User: The target is a helix-turn-helix transcriptional regulator from Gloeocapsopsis, possibly just one domain of it.

Target sequence: MHRHHPINHEIILKSNVEQVYYVDYHKTKSNNNIHLSPREQAIAQLVAEGLPNKVIARQLQISQWTVATHLRRLFIKIGVSSRTAMIAKLLSQDLL

Starting nanobody, numbered sequentially along the chain: QVQLQESGGGLVQPGGSLRLSCSASGSTFNIRFMGWYRQALGKQRELVANITRNGFKLYIDSVKGRFTISRDNAKNMVYLQMNSLKPEDTAVYFCNAGQAIPDVPGGFEKYWGQGTQVTVSS

The two are predicted to dock like this:
């Protein structure tokens, strides 16, 4: 690894009651083995942005338990056991 | 080594429209997502909208139906069309982008622009 860059900003909005709500799913390169629901893709994208479950839950107006449940199901679905592995798998399949 | 440059902010009346643009330049070989956050005076920065390279879009609820995010992958540009603007939309709007890190599975570098002011005032 030859390049390290500071993460410019990871401060999560503390008082946002606004919901990430509108999802426009568009897939230009289909992976025939893995399909993400709009909720799964929203959660995966927010994980890729570096947001912790608490913030993801707030942004999506769902409980942290629900976020964790979606992540657990997604991990099983795609055969991984960590957030980093999930992101790597989804990137390799052009789903992120 | 990615530089983000925003443009299109300004002063507008309630009900008006603005179109924000952001270009990414530099080592832009694998930008996977681009988007917009905003920061109102005295508040923390919040997500507004995000779009992935394959076109998946997220919006916060307060802008759904009024704002439209789009991107031009070939030019590494992202746009935010803001219609029906309200005083509550007043903020500094920051472009961000995430680029996959070579040789680091699942790793992203995140980049931020310097921000562009949007003011919605009578």
């Amino acid at each position: 690894m030859h390049r390290h860059h500071p993460i410019n900003h990871e401060i999560i909005l503390k008082s946002n009651v606004e919901q990430v709500y509108y999802v426009d799913y568009h897939k230009t390169k289909s992976n025939n083995n893995i399909h993400l629901s709009p909720r799964e893709q929203a959660i995966a994208q927010l994980v890729a942005e570096g947001l912790p479950n608490k913030v993801i839950a707030r942004q999506l107006q769902i409980s942290q338990w629900t976020v964790a449940t979606h992540l657990r199901r997604l991990f099983i679905k795609i055969g991984v056991s960590s957030r980093t592995a999930m992101i790597a798998k989804l990137l390799s399949q052009d789903l992120l | 080594q990615v530089q983000l440059q925003e443009s299109g902010g300004g002063l507008v009346q309630p009900g008006g429209s603005l179109r924000l643009s952001c270009s990414a330049s530099g080592s832009t070989f694998n930008i996977r997502f681009m988007g917009w956050y905003r920061q109102a005076l005295g508040k923390q920065r919040e997500l507004v909208a995000n779009i992935t390279r394959n076109g998946f879009k997220l919006y916060i609820d307060s802008v759904k139906g009024r704002f439209t995010i789009s991107r031009d992958n070939a030019k590494n540009m992202v746009y935010l069309q803001m219609n029906s603007l309200k005083p509550e939309d007043t903020a500094v709007y920051f472009c961000n982008a995430g680029q996959a890190i070579p040789d680091v599975p699942g790793g992203f570098e995140k980049y931020w622009g310097q921000g562009t002011q949007v003011t919605v005032s009578s």

Advisor: Every structure and every effect on binding described here comes from computation, not from experiment.

User: What does Y59->V do in the nanobody's CDR2?

Advisor: Y59 makes a backbone-to-backbone hydrogen bond with target Y21. With valine, the modelled interface is about as good as before, so the starting design remains the current lead. The pose shifts and V59 has no steady target contact, which suggests that the bond is dispensable.

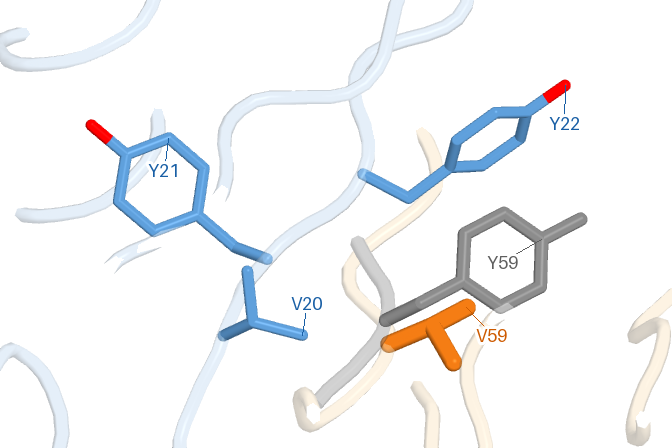
Y59->V near target V20, Y21 and Y22, with the old side chain gray, the new one orange and target residues blue. In every panel, a dashed line is a polar contact in that particular model; the discussion ignores those that don't recur across predictions.

User: What about R32->Q in CDR1?

Advisor: R32 rests against target L91, forms a salt bridge with D94 and hydrogen-bonds to the backbone of L96. Predicted binding is essentially unchanged, and the change is not kept. The variant cannot be placed reliably on the target, so this says little about whether glutamine can replace arginine.

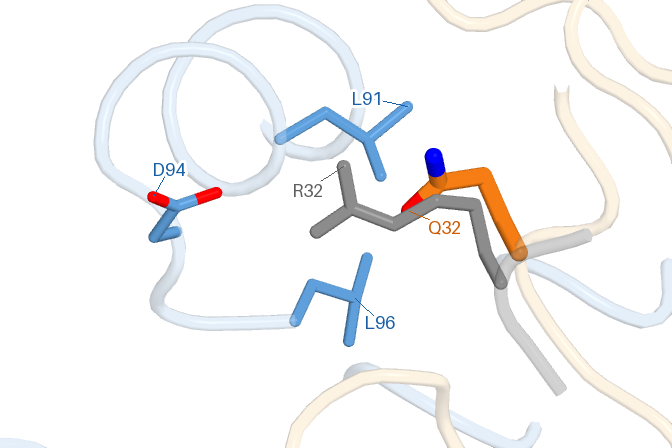
R32->Q with target L91, D94 and L96.

User: And N54->D in CDR2?

Advisor: N54 hydrogen-bonds to the backbone of target D94. The change is predicted to weaken binding and is dropped. The variant's position is uncertain, so any explanation is tentative, but a negative charge beside the acidic D94 could be repelled.

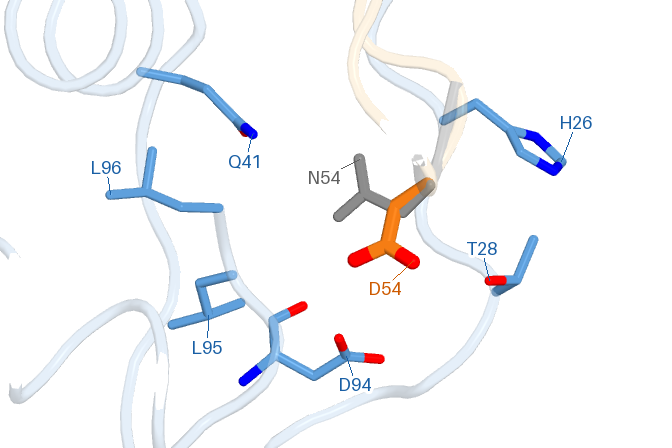
N54->D laid onto the earlier pose, near target Q41, D94, L95 and L96.

User: What happens with Y59->Q and F108->L together?

Advisor: Y59 has its backbone bond to target Y21, while F108, in CDR3, lies against target A48, I87 and L91. The modelled interface improves greatly, and this variant becomes the current lead. The pose shifts, Q59 makes no lasting contact, and L108 meets the same residues as the phenylalanine. A smaller, more flexible side chain may settle better on that hydrophobic patch, but this variant cannot divide the credit between its changes.

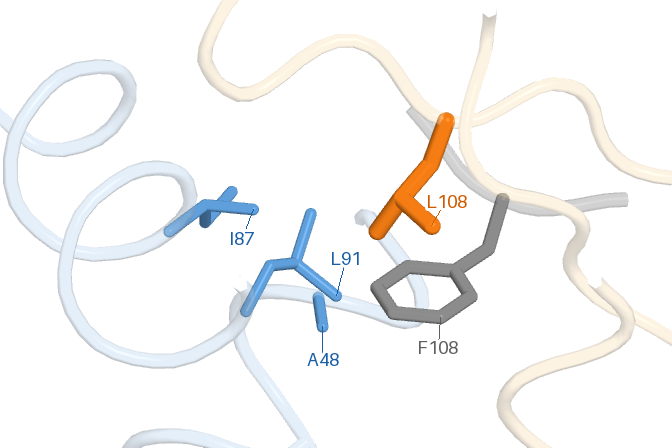
F108->L against target A48, I87 and L91.

User: How does T52->D fare in CDR2?

Advisor: T52 only grazes target Q45. Aspartate is predicted to impair binding severely, so threonine stays. In a shifted pose, D52 forms a salt bridge with target K29, and binder L58 gains contact with Q45. These gains don't explain the loss; perhaps a charged group is costly to accommodate where the small, neutral threonine sits.

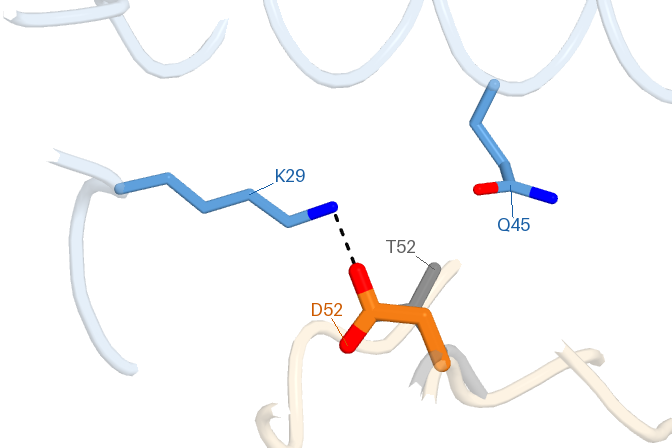
T52->D with target K29 and Q45, the old binder laid onto the new pose.

User: What about G55->S in the same loop?

Advisor: G55 has no steady contact with the target. The modelled interaction is about equally strong with serine, and the current lead stands. S55 makes no consistent contact either, so the loop seems to tolerate a small side chain without profiting from it.

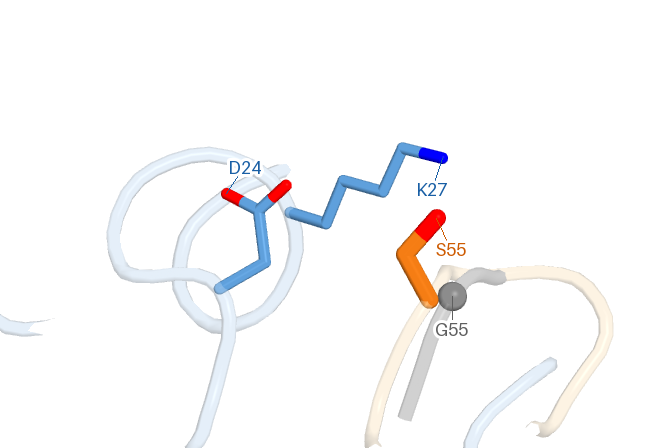
G55->S near target D24 and K27.

User: What does N54->R do?

Advisor: N54 still hydrogen-bonds to the backbone of target D94. Arginine is predicted to strengthen binding, and it joins Q59 and L108 in the current lead. R54 lies against D94, and binder T52 gains contact with target L96. No salt bridge appears for R54, but a positive charge near this acidic residue is plausibly favorable, which also fits the result with aspartate.

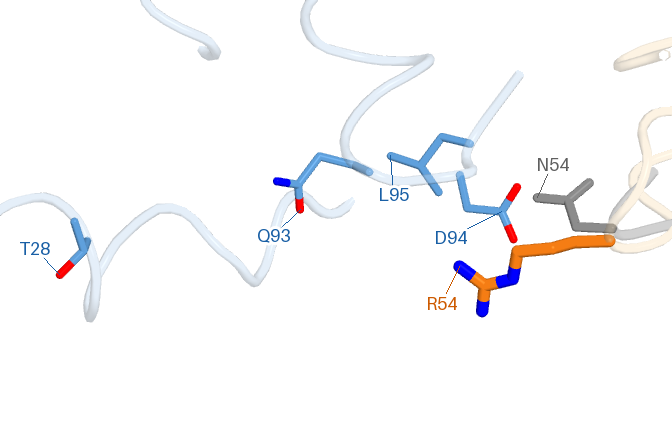
R54 replacing N54 near target T28, Q93, D94 and L95.

User: And G98->L in CDR3?

Advisor: G98 does not touch the target in any consistent way. The modelled interface deteriorates sharply, and glycine is retained. L98 finds no steady contact, the pose shifts, and binder L108 loses target I87. The glycine may supply room or backbone flexibility that CDR3 needs to position L108.

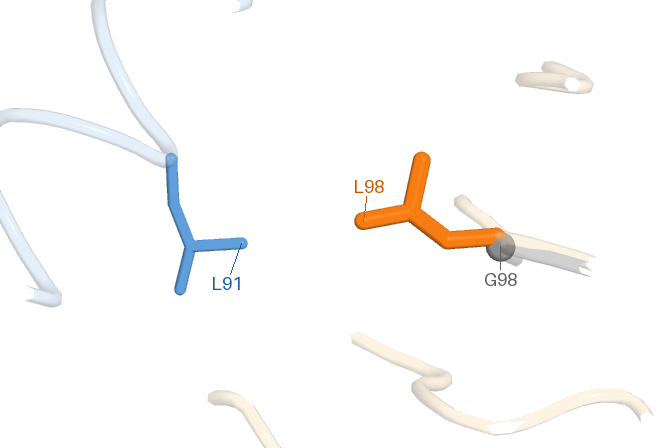
G98->L near target L91, the old binder laid onto the new pose.

User: What does R32->Q do in the current lead?

Advisor: Here R32 packs against target L91 and hydrogen-bonds to its backbone. The modelled interaction gets weaker, so arginine stays. Q32 still touches L91 but loses the hydrogen bond, probably because it lacks arginine's reach and charged tip.

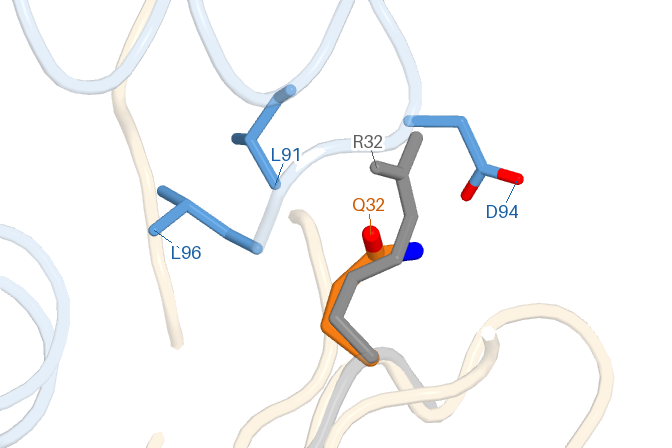
R32->Q with target L91, D94 and L96, the old binder laid onto the new pose.

User: How about its neighbor, with F33->I?

Advisor: F33 sits against target A48 and E49. With isoleucine the modelled interface improves, and this variant is the new current lead. The pose shifts so that I33 contacts target Q45, and the backbone of binder F56 gains a hydrogen bond to Q45, while binder N96 loses one to target E49. Removing the bulky ring may let CDR1 and CDR2 fit better around this helix.

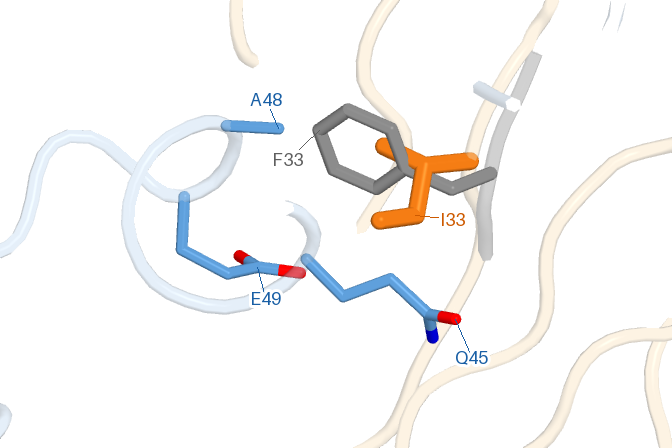
F33->I beside target Q45, A48 and E49.

User: What comes of T52->L?

Advisor: T52 now contacts target Q45 and L96. Leucine is predicted to weaken binding and is not adopted. L52 touches the same residues, but the pose shifts: binder I33 loses Q45, and binder F56 loses both its bond to Q45 and its contact with L95. New hydrogen bonds, from binder Q44 to target R58 and from binder R54 to the D94 backbone, apparently don't compensate. Taken with aspartate, this suggests a site that prefers something small and neutral.

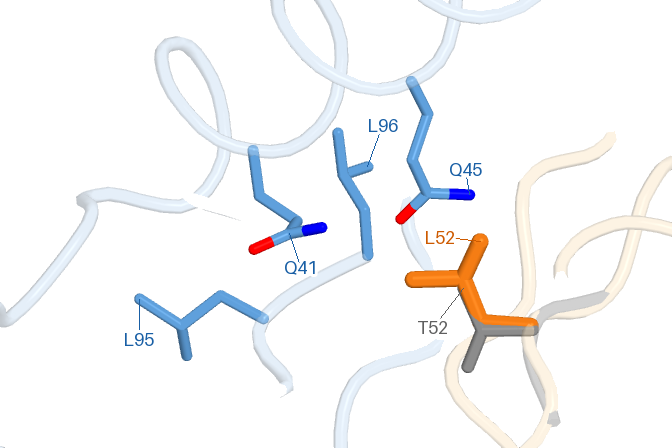
T52->L with target Q41, Q45, L95 and L96, the old binder laid onto the new pose.

User: And K110->V in CDR3?

Advisor: K110 forms a salt bridge with target E49 and a hydrogen bond to its backbone. The modelled interaction gets much weaker, so lysine is kept. V110 has no stable contact, and the nanobody adopts a different pose. A short, nonpolar side chain can make neither interaction, so the lysine probably anchors this arrangement.

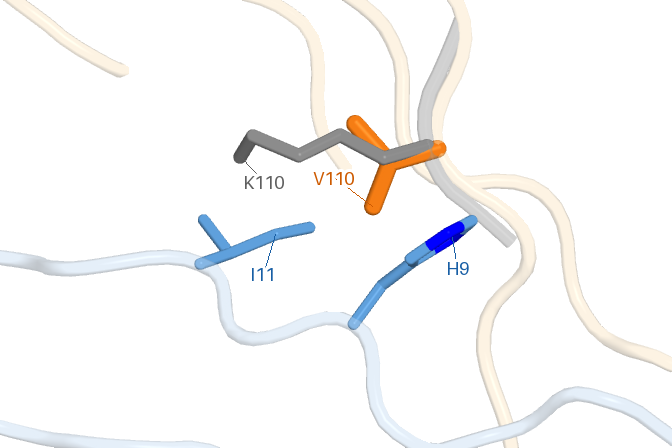
K110->V with target H9 and I11, the old binder laid onto the new pose.

User: What about combining G106->Y with L108->F?

Advisor: G106, also in CDR3, brushes target T84, I87, A88 and L91, while L108 packs against A48, I87 and L91. The pair is predicted to impair binding and is set aside. The pose shifts, Y106 rests on T84 and A88, and F108 keeps the leucine's partners. The rings may crowd this surface, though the variant doesn't show which is responsible.

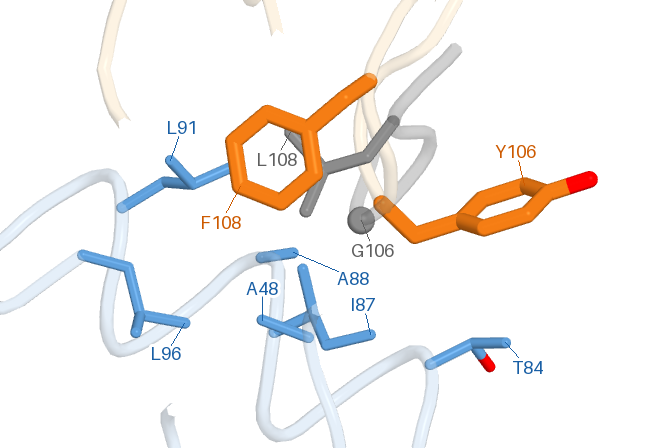
G106->Y and L108->F with target A48, T84, I87, A88 and L91.

User: With I33 in place, what does R32->Q do?

Advisor: R32 now lies against target L91 and L96 and hydrogen-bonds to the backbone of each. The modelled interface deteriorates, leaving the current lead as it is. Q32 retains only the packing against L91, and binder R53 loses its salt bridge with target D94. The arginine seems to secure the target's C-terminal end, which may help its CDR2 neighbor too.

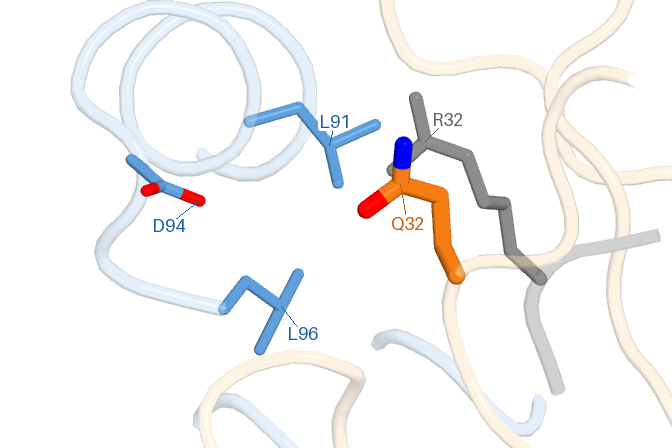
R32->Q beside target L91, D94 and L96.

User: How do N50->D and F56->L fare together in CDR2?

Advisor: N50 hydrogen-bonds to target Q45 and E49. F56 contacts target Q41 and L95, and its backbone bonds to Q45. The modelled interaction gets weaker, and neither change is kept. D50 still bonds to Q45 but puts a negative charge against E49. L56 keeps Q41 and the backbone bond but no longer reaches L95, and binder I33 loses Q45. Repulsion and lost packing are both plausible causes and cannot be separated here.

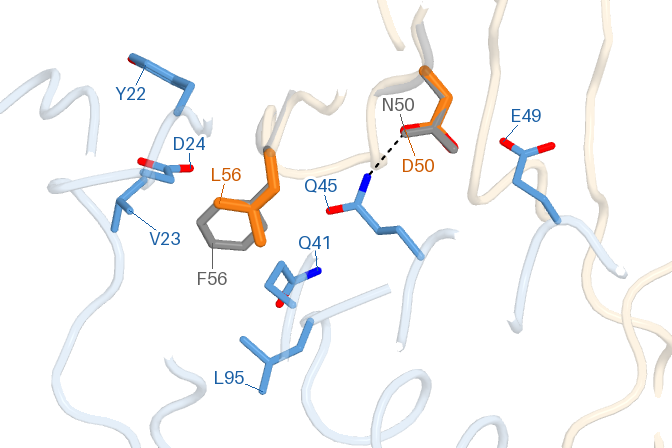
N50->D and F56->L with target Q41, Q45, E49 and L95, the old binder laid onto the new pose.

User: What happens with R32->Y?

Advisor: R32 has its packing and backbone hydrogen bonds with target L91 and L96. Tyrosine is predicted to weaken binding, so it is dropped. Y32 touches both leucines but bonds to neither. As with glutamine, packing alone seems insufficient, pointing to the value of arginine's hydrogen-bonding tip.

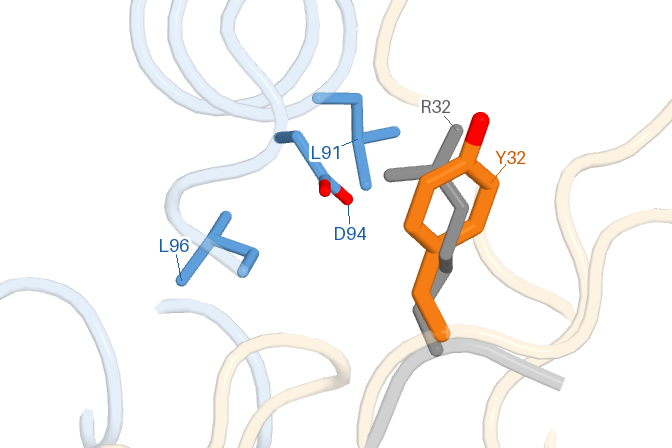
R32->Y with target L91, D94 and L96.

User: And L108->Y?

Advisor: L108 sits on target A48, I87 and L91. With tyrosine the modelled interface deteriorates, and leucine stays. Y108 keeps A48 and L91 but loses I87. As the pose shifts, binder I33 gains target L96 and binder L58 loses target Q45. The rigid ring, with its polar hydroxyl, probably fits this hydrophobic patch less well.

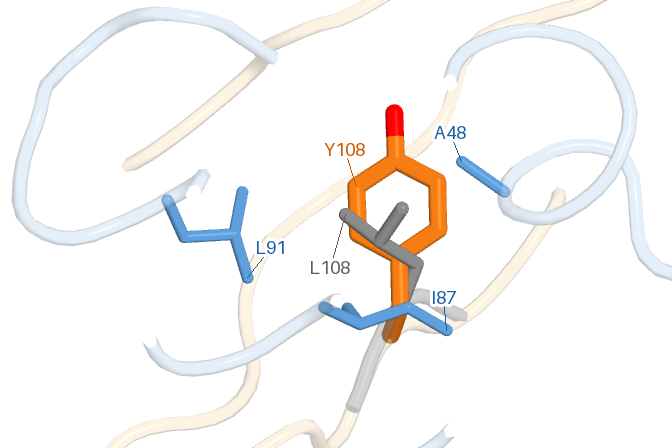
L108->Y with target A48, I87 and L91, the old binder laid onto the new pose.

User: What does L108->F do by itself?

Advisor: It replaces the same leucine, on target A48, I87 and L91, with the starting residue. This is predicted to impair binding, so the current lead holds. F108 also misses I87, the pose shifts, and binder I33 loses target Q45. Since phenylalanine has no hydroxyl, ring shape or size is the likelier problem for both aromatics. This also suggests that F108->L contributed to the earlier paired gain, although the surrounding design has since changed.

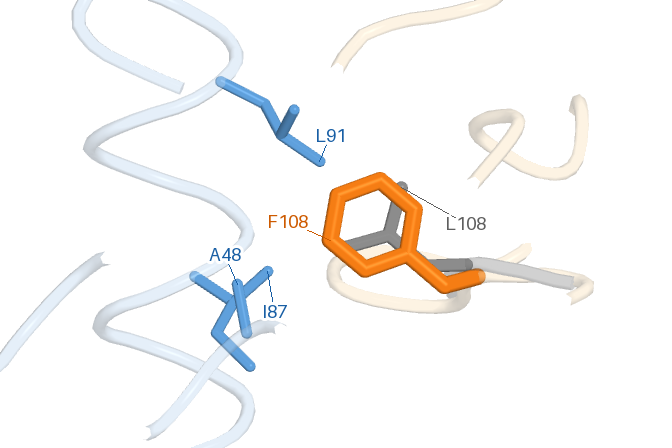
L108->F with target A48, I87 and L91, the old binder laid onto the new pose.

User: What about L58->I with P105->F?

Advisor: L58, in CDR2, packs against target A42, Q45 and L46, while P105, in CDR3, lightly touches T84 and A88. The modelled interaction gets far weaker, and both changes are dropped. I58 keeps the same partners and F105 lies on T84, A85 and A88, but the pose shifts and binder L108 loses target I87. Replacing proline with a large ring may displace CDR3, though the differently branched isoleucine could also be responsible.

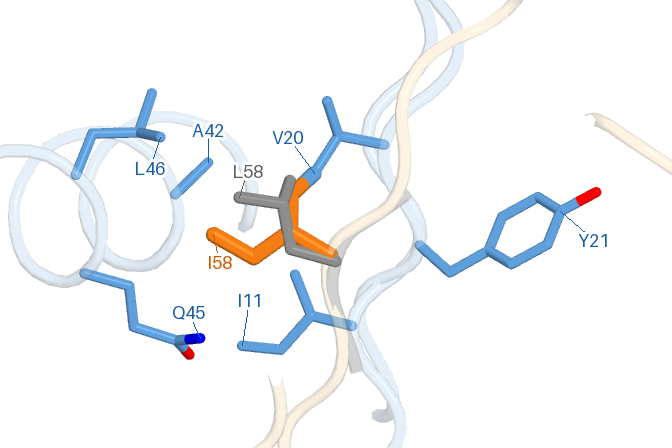
L58->I near target A42, Q45 and L46, the old binder laid onto the new pose.

User: Which design is best overall, and what does this target want from a binder?

Advisor: The best carries F33->I, N54->R, Y59->Q and F108->L. Its interface is modelled with confidence, and it is predicted to bind much more strongly than the starting nanobody.

Final sequence: QVQLQESGGGLVQPGGSLRLSCSASGSTFNIRIMGWYRQALGKQRELVANITRRGFKLQIDSVKGRFTISRDNAKNMVYLQMNSLKPEDTAVYFCNAGQAIPDVPGGLEKYWGQGTQVTVSS

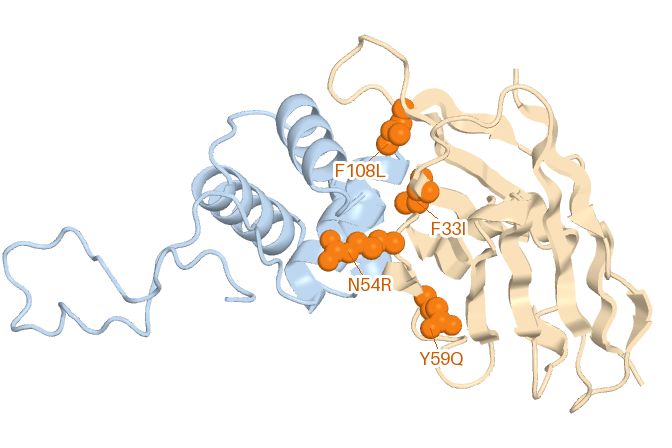
The final complex, with the target pale blue, the binder pale orange and side chains that differ from the start as orange spheres.

The predictions favor a binder that surrounds the target's Q45 and E49. E49 pairs with a lysine at binder position 110 and takes hydrogen bonds from N50 and framework Y37, with framework L47 alongside. Around Q45, the favored binder residues are a compact isoleucine at 33 and a small, neutral threonine at 52. Binder F56 and L58 add packing there, though each is changed only as part of a pair.

The target's hydrophobic patch of A48, I87 and L91 favors leucine at binder position 108 over an aromatic ring. Its C-terminal end favors arginines: binder R32 bonds to the backbone of L91 and L96, R53 forms a salt bridge with D94, and R54 lies against D94.

The predictions argue against acidic residues at binder positions 52 and 54, and possibly 50, against removing the lysine at 110, and against leucine at 52 or 98. Rings at 105 and 106 are also suspect, although both appear only alongside another change. Extra contacts are no guarantee of a better modelled interface, especially when the pose shifts and existing ones are lost.